# Designing a minibinder against a DUF5615 protein

The target is a bacterial DUF5615 domain-containing protein.

Target sequence: MYDMRFLADMNISPLTVNTLKQEGFNVIRVSDLMPANTDDEIILPYAITNNYILITQDLDFTDMLALQGLTKPSVINIRLEYPTPARVARRVSDVVKNFQSELITGCVVSVDEISARYRLLPIKV

Starting minibinder sequence: NNKDKVSEDEVKLAKLTIRAAIKMEQKFKKQIKKEPTKKLKKKLKKAKKIIKILIEGIEEHKKGNDKKAKKKFKKGISMGADLILSLGQ

Co-folded model of the target and the binder:
């Protein structure tokens, strides 16, 4: 994860972000840069321009990527049934280790209780 | 060889930045009505300038003037990122 920068949506716990920082990830929350209630339509172009990989627990960014045929930013989409901060941090760490080249290129990684699966951007609708 | 050509991704990012600037413009207008400050008025003016520059870039691209369009896109997108960052200050 040498040059990857991560931007965690507000639905990602500060505890998750702190755990990931302690593991050596370059990760911050949206509220570190802009107001916590900033619209996704403002966050998205910022993330593209500044080469962030997004981490989130909802589908809003993935829907925007698909509808507009975007090739960036990469998104890690946490879809755990039981998303405790420790479990989310572990799954994010595993995703980054397993899909580093895809995350650099441009992909969506969806994480559920069973697996992590990626789709390269742009998503075909 | 196509370094002066505008890609589809560049047009899409410019359009995304226009939509973000419109949302910020609306927020600044509401905030100014509530409590006008010099800082908020400057932010509003910047949002309007971003929208103007990026629309001009799209129009230049439609005319086939991609060198000019690319210059306007780079400027407007950079200004957009700076304005977004200023929201947290």
């Amino acid at each position: 994860m040498y040059d990857m920068r991560f931007l965690a949506d507000m639905n990602i716990s500060p505890l998750t972000v702190n755990t990931l920082k302690q593991e050596g990830f370059n990760v911050i929350r949206v509220s570190d840069l802009m107001p916590a209630n900033t619209d996704d339509e403002i966050i998205l172009p910022y993330a593209i321009t500044n080469n962030y990989i997004l981490i989130t627990q909802d589908l809003d960014f993935t829907d925007m990527l698909a509808l507009q045929g975007l090739t960036k930013p990469s998104v890690i989409n946490i879809r755990l049934e039981y998303p405790t901060p420790a479990r989310v941090a572990r799954r994010v760490s595993d995703v980054v280790k397993n899909f580093q080249s895809e995350l650099i290129t441009g992909c969506v990684v969806s994480v559920d209780e069973i697996s992590a699966r990626y789709r390269l951007l742009p998503i075909k609708v | 060889n196509n370094k002066d050509k505008v890609s589809e991704d560049e047009v899409k990012l410019a359009k995304l930045t226009i939509r973000a600037a419109i949302k910020m413009e609306q927020k600044f207008k509401k905030q100014i009505k509530k409590e006008p400050t010099k800082k908020l008025k400057k932010k509003l003016k910047k949002a309007k300038k971003i929208i103007k520059i990026l629309i001009e870039g799209i129009e230049e691209h439609k005319k086939g003037n991609d060198k000019k369009a690319k210059k306007k896109f780079k400027k407007g997108i950079s200004m957009g990122a700076d304005l977004i960052l200023s929201l947290g200050q």

All structures and binding outcomes described here are computational predictions, not measurements.

## Helix 1 and the target's Pro45 and Leu70

The first mutant is L16I+K23R, and its predicted affinity is greatly reduced relative to the starting design, our initial reference. In the reference, binder Leu16 rests against target Pro45 and Leu70, while binder Lys23 lies along target Ile42 and forms salt bridges with target Asp39 and Glu41. The mutant cannot be placed reliably on the target. Both replacements look conservative, but isoleucine branches closer to the backbone than leucine, and arginine has a broader tip than lysine. Either difference might spoil the fit.

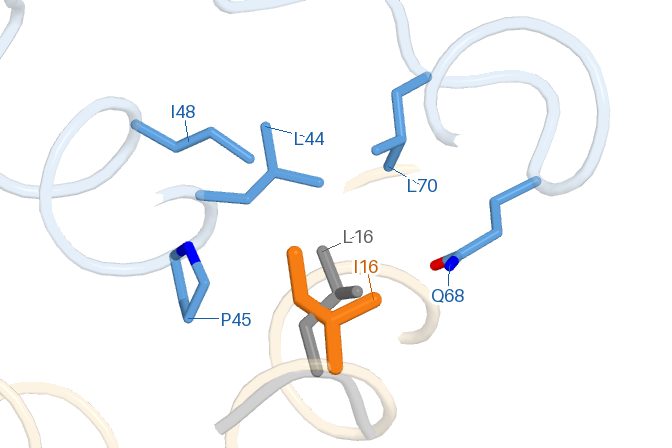
L16I beside target Leu44, Pro45 and Leu70, with the old side chain in gray, the new one in orange and target residues in blue. In every panel, a dashed line is a polar contact in that particular model; a bond that most other predictions lack is treated as absent in the text.

K12N+K42N is predicted to be favorable for binding, and this mutant becomes the reference. Binder Lys12 hydrogen-bonds to the backbone of target Gln68 and Gly69 and touches target Leu70; the shorter Asn12 keeps only the Leu70 contact. Binder position 42, in helix 2, has no lasting contact with the target as either residue. The contacts do not explain the gain, and neither replacement can be credited alone.

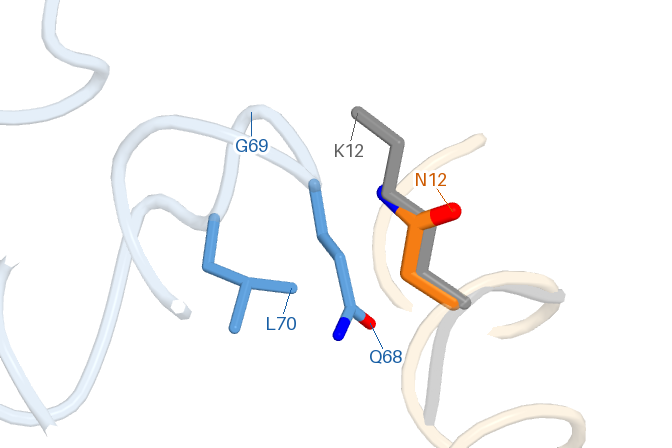
K12N beside target Gln68, Gly69 and Leu70.

## Helices 1 and 3 around the target's Pro45 and Tyr46

The modelled interaction between the target and the L13E+L87T mutant suffers badly. In the reference, binder Leu13 in helix 1 sits against target Pro45 and Ile48, and binder Leu87 in helix 3 meets target Pro35. Neither new side chain holds a contact, and the binder adopts a different pose. Burying a charged glutamate against nonpolar groups is costly, which makes L13E a plausible cause, although the smaller, more polar threonine may contribute.

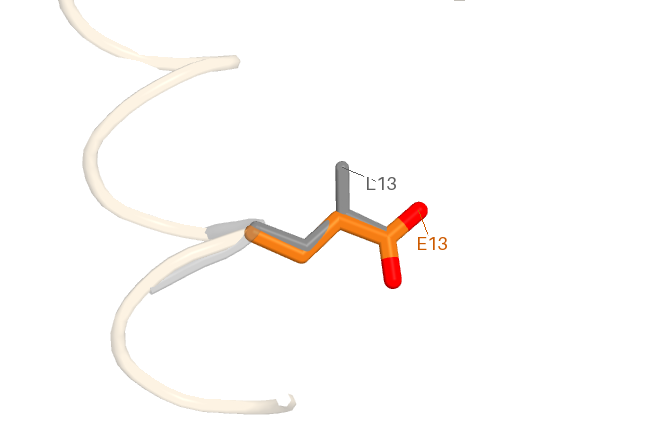
L13E, with the old binder laid onto the new pose and no target residue near enough to draw.

Predicted affinity after D9S+V11I+A81G is reduced, though less severely. Binder Asp9 hydrogen-bonds to target Thr71, which Ser9 only grazes. Likewise, binder Ala81 leans on target Tyr46, and Gly81 all but loses that contact. Binder position 11 stays out of the interface. The lost hydrogen bond, the lost methyl group and glycine's tendency to destabilize helices could each play a part.

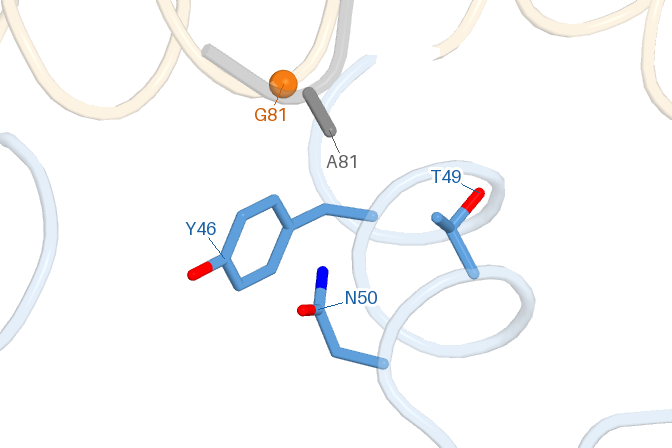
A81G near target Tyr46, Thr49 and Asn50.

L85F+L87G is computed to be strongly unfavorable for binding. In the reference, binder Leu85 contacts target Leu33 and Tyr46, and binder Leu87 contacts target Pro35. The mutant has no dependable bound structure. A rigid phenylalanine ring may not fit where leucine does, and glycine leaves no side chain to offer the proline.

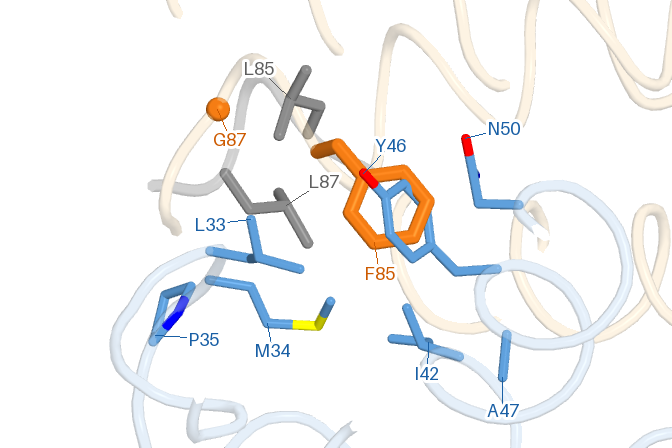
L85F+L87G laid onto the reference pose, near target Leu33, Pro35 and Tyr46.

## Helix 1 along the target's Glu41, Ile42 and Leu44

The predicted interaction with the A20F+K23H mutant suffers greatly. Binder Ala20 ordinarily sits against target Ile42, while binder Lys23 pairs its charge with target Glu41. No trustworthy complex emerges for the mutant. Where an alanine already reaches the target, there may be little room for a phenyl ring. Histidine, shorter than lysine and mostly uncharged at neutral pH, is also unlikely to preserve the salt bridge.

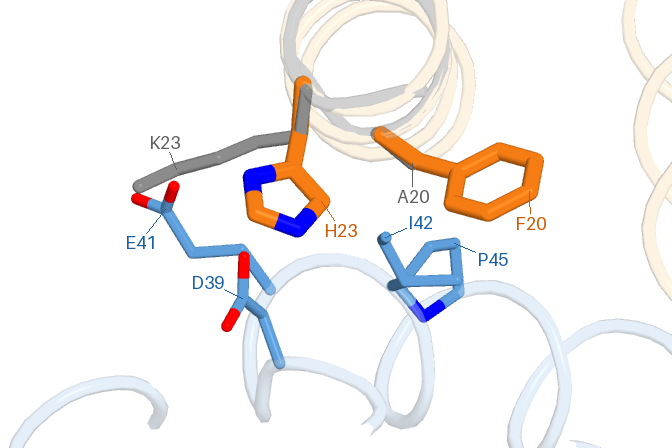
A20F+K23H laid onto the reference pose, with target Asp39, Glu41, Ile42 and Pro45.

Expected affinity after D9L+L16S+R19S is sharply reduced. In the reference, binder Asp9 hydrogen-bonds to target Thr71, binder Leu16 nestles among target Leu44, Pro45 and Leu70, and binder Arg19 only brushes target Glu41 and Gln68. The mutant's placement is uncertain. A leucine side chain cannot supply the hydrogen bond, and a small polar serine would probably leave the nonpolar patch uncovered, but the effects of the replacements cannot be separated.

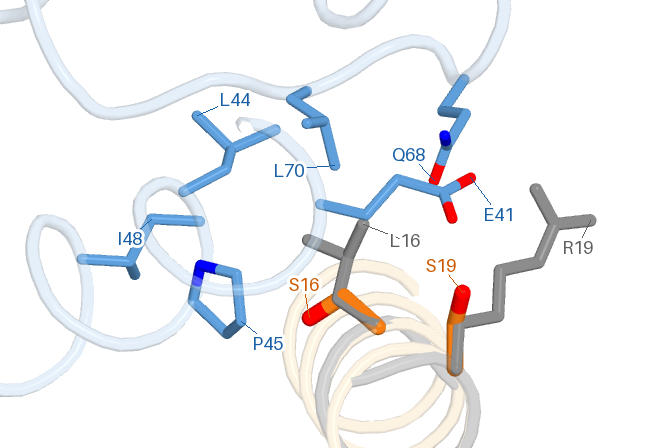
L16S+R19S laid onto the reference pose, near target Glu41, Leu44, Pro45 and Leu70.

## The binder's C-terminal loop and its two contact helices

D9T+G88M is predicted to be highly unfavorable for binding. It alters both the binder's Asp9, partner of target Thr71, and its Gly88, a loop residue that skims target Leu33, Met34 and Pro35. The mutant settles into no convincing pose. Threonine may not reproduce the aspartate's hydrogen bond, while methionine might crowd the target or restrict a backbone shape that glycine allows.

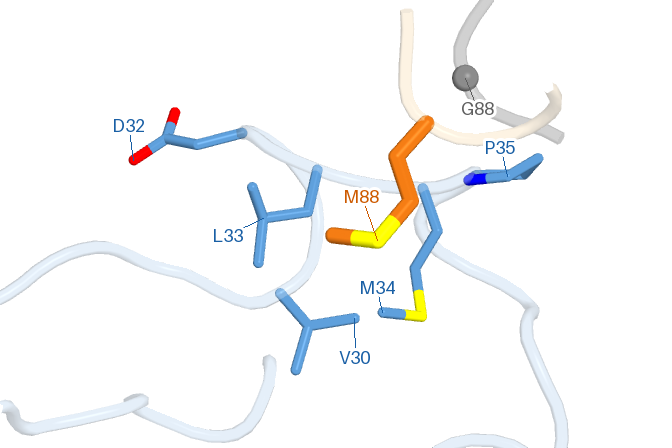
G88M laid onto the reference pose, near target Leu33, Met34 and Pro35.

The computed interaction with the L13F+A20K mutant suffers severely. Binder Leu13 fits against target Pro45 and Ile48 in the reference, and binder Ala20 against target Ile42; the mutant's contacts cannot be assigned with confidence. Both replacements add bulk where the surfaces already meet, and lysine also brings a charge toward a nonpolar partner. Crowding is a reasonable guess.

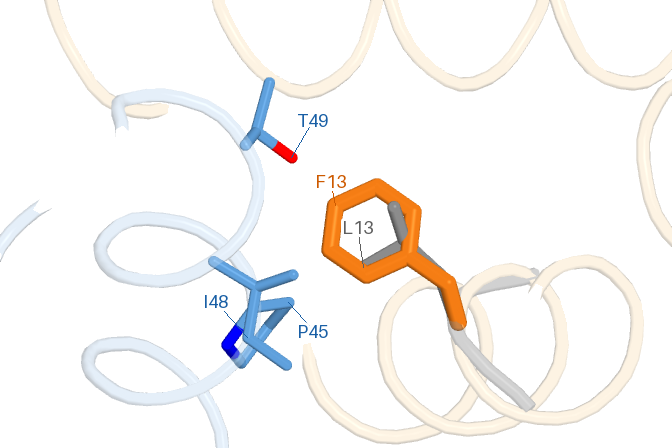
L13F laid onto the reference pose, with target Pro45, Ile48 and Thr49.

Predicted affinity after N2P+A81M is greatly improved, and both replacements pass into the new reference. Binder Ala81 touches only target Tyr46, whereas Met81 also reaches target Pro45 and Thr49. Methionine is long, unbranched and flexible, so it can plausibly mold itself to surface that alanine leaves uncovered. Binder position 2 lies in a loop and engages the target neither before nor after. Met81 is therefore the likelier source of the gain, although it is not tested alone.

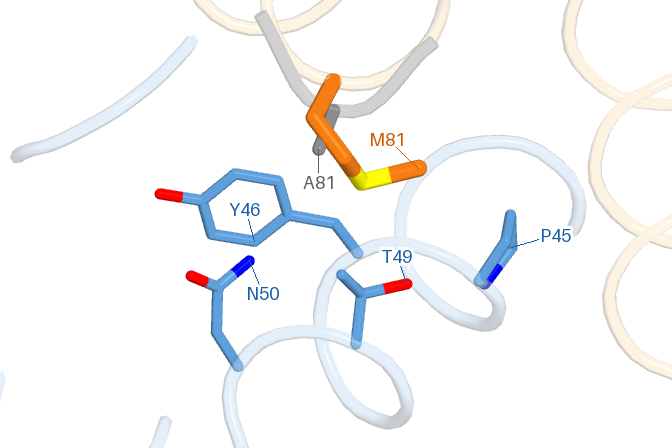
A81M with target Pro45, Tyr46, Thr49 and Asn50.

D9A+L13V+L85P is expected to be very unfavorable for binding. At stake are binder Asp9's hydrogen bond to target Thr71, binder Leu13's contact with target Pro45 and Ile48, and binder Leu85's contact with target Leu33 and Tyr46. No reliable binding mode is found. Alanine's side chain cannot hydrogen-bond, valine has less reach than leucine, and proline tends to disrupt helices, so any of them could be responsible.

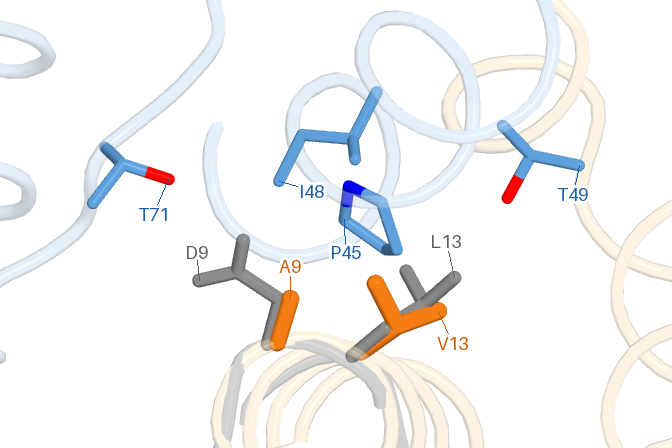
D9A+L13V laid onto the reference pose, with target Pro45, Ile48, Thr49 and Thr71.

The modelled interaction with the L13R+M81G mutant suffers heavily. In the reference, binder Leu13 and Met81 converge on target Pro45 from different helices, together also covering target Tyr46, Ile48 and Thr49. The mutant has no well-defined position on the target. Arginine brings a charge to this largely nonpolar surface, and glycine removes the methionine's packing altogether. Mutants with glutamate, phenylalanine, valine or arginine at binder position 13 all fare poorly, suggesting that leucine's shape matters along with its hydrophobicity, though each carries other replacements.

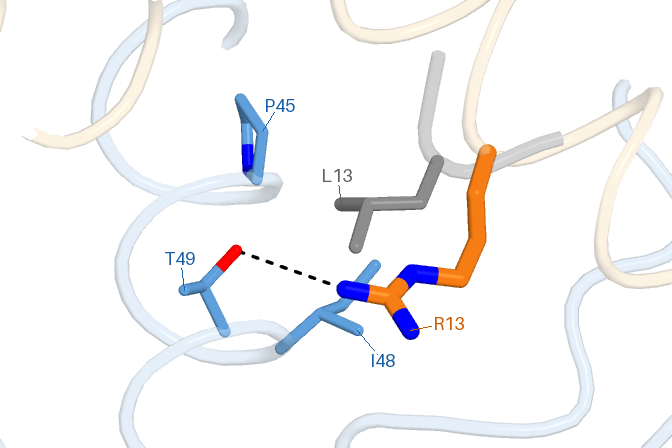
L13R near target Pro45, Ile48 and Thr49.

## The surface around the target's Ile42

Computed affinity after R19Y+M24Y is much reduced. In the current reference, binder Arg19 hydrogen-bonds to target Gln68, whereas Tyr19 lies against target Glu41. Binder position 24 touches target Ile42 as either methionine or tyrosine. Nearby, binder Lys23 gains a salt bridge to target Asp39 but loses contact with target Ile42. Removing a positive charge near acidic residues may be costly, or the rings may disturb local packing. Notice that a new salt bridge does not guarantee a better prediction.

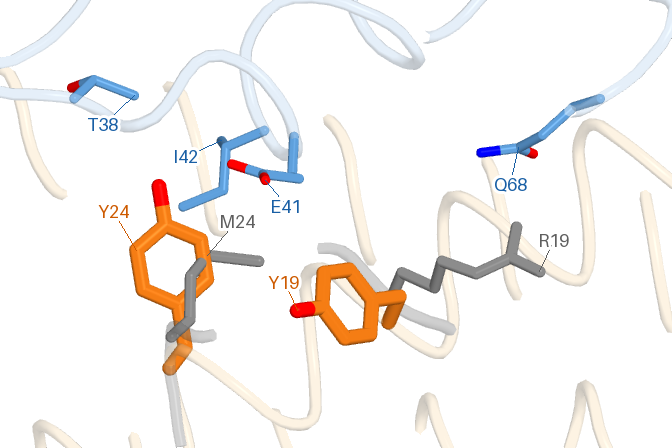
R19Y+M24Y with target Thr38, Glu41, Ile42 and Gln68.

A20I+L85E+L87P is predicted to be strongly unfavorable for binding. The old binder residues all make nonpolar contacts: Ala20 with target Ile42, Leu85 with target Leu33 and Tyr46, and Leu87 with target Pro35. The mutant complex is too uncertain to interpret. Added bulk in helix 1, a charge facing hydrophobic residues and a proline in helix 3 are all possible causes.

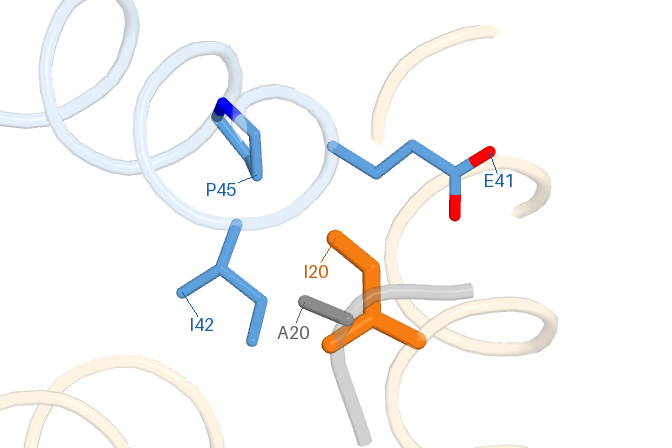
A20I near target Glu41, Ile42 and Pro45.

The predicted interaction with the L16M+A20Y mutant suffers greatly. The reference sets binder Leu16 against target Leu44, Pro45 and Leu70, and binder Ala20 against target Ile42, but the mutant yields no credible arrangement. Methionine keeps the nonpolar character of leucine while changing its shape. Tyrosine joins phenylalanine, lysine and isoleucine as larger residues at binder position 20 that appear in much poorer mutants. This suggests a tight space, although none is tested in isolation.

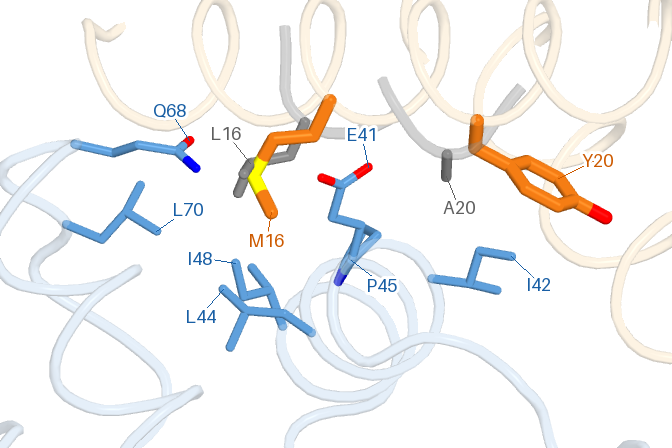
L16M+A20Y near target Ile42, Leu44, Pro45 and Leu70.

## The target's Gln68 to Leu70 segment

Predicted affinity after N12K+E25K+G80A is improved, and this mutant becomes the reference. Binder Lys12 keeps the contact that Asn12 makes with target Leu70 and restores hydrogen bonding to the backbone of target Gln68 and Gly69. Lysine's long chain and terminal amino group suit it to reaching backbone carbonyls. Binder positions 25 and 80 make no persistent target contact before or after, and binder Leu16 and Met81 both lose touch with target Pro45.

It is tempting to credit the restored bonding, but the earlier mutant that removes Lys12 also improves on its reference. The accompanying replacements may matter in both cases. Here, alanine could stabilize helix 3 relative to glycine, and E25K could make the binder's charge more complementary to the target's acidic residues.

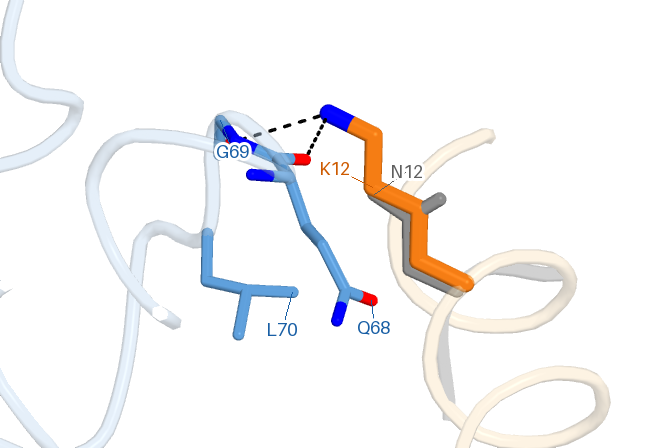
N12K beside target Gln68, Gly69 and Leu70.

## The whole interface

This last reference is the best design overall, and it is predicted to bind far better than the start. It carries N2P+E25K+K42N+G80A+A81M, with binder position 12 back to its original lysine.

Final minibinder sequence: NPKDKVSEDEVKLAKLTIRAAIKMKQKFKKQIKKEPTKKLKNKLKKAKKIIKILIEGIEEHKKGNDKKAKKKFKKGISMAMDLILSLGQ

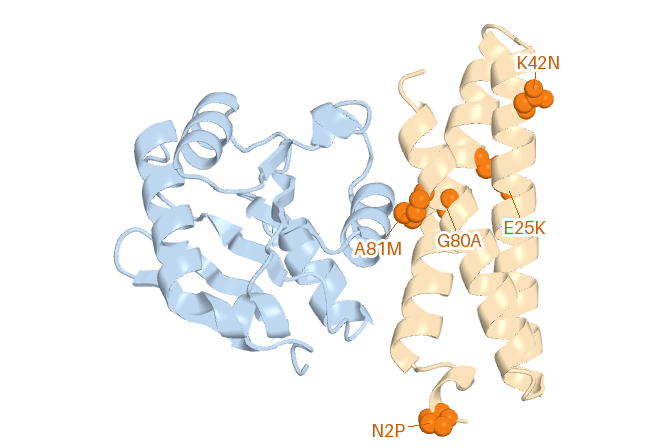
The final complex, with the target in pale blue, the binder in pale orange and side chains that differ from the start as orange spheres.

The predictions favor a binder that presents a nonpolar face across helices 1 and 3. On helix 1, that means Leu13 against target Pro45 and Ile48, Leu16 against target Leu44 and Leu70, and a small Ala20 alongside Met24 at target Ile42. On helix 3, it means a long, flexible Met81 over target Tyr46 and Thr49, Leu85 against target Leu33 and Tyr46, and Leu87 at target Pro35. Binder Ile77, touching target Thr49, and binder Ile84, touching target Met34, Ile42 and Tyr46, complete this face, though neither is varied.

Around that face, the favored design has polar partners. At one end, binder Asp9 hydrogen-bonds to target Thr71, and binder Lys12 to the backbone of target Gln68 and Gly69, though asparagine is also tolerated in place of that lysine. At the other end, positive side chains meet the target's acids: binder Arg19 and Lys23 pair with target Glu41, and binder Lys27 with target Asp39.

Because every mutant combines replacements, preferences at single positions remain inferences. Within that limit, the predictions argue against enlarging binder Ala20, changing the shape or polarity of the interface leucines, putting glycine or proline at the contact positions of helix 3, and giving up the polar groups of binder Asp9, Arg19 or Lys23.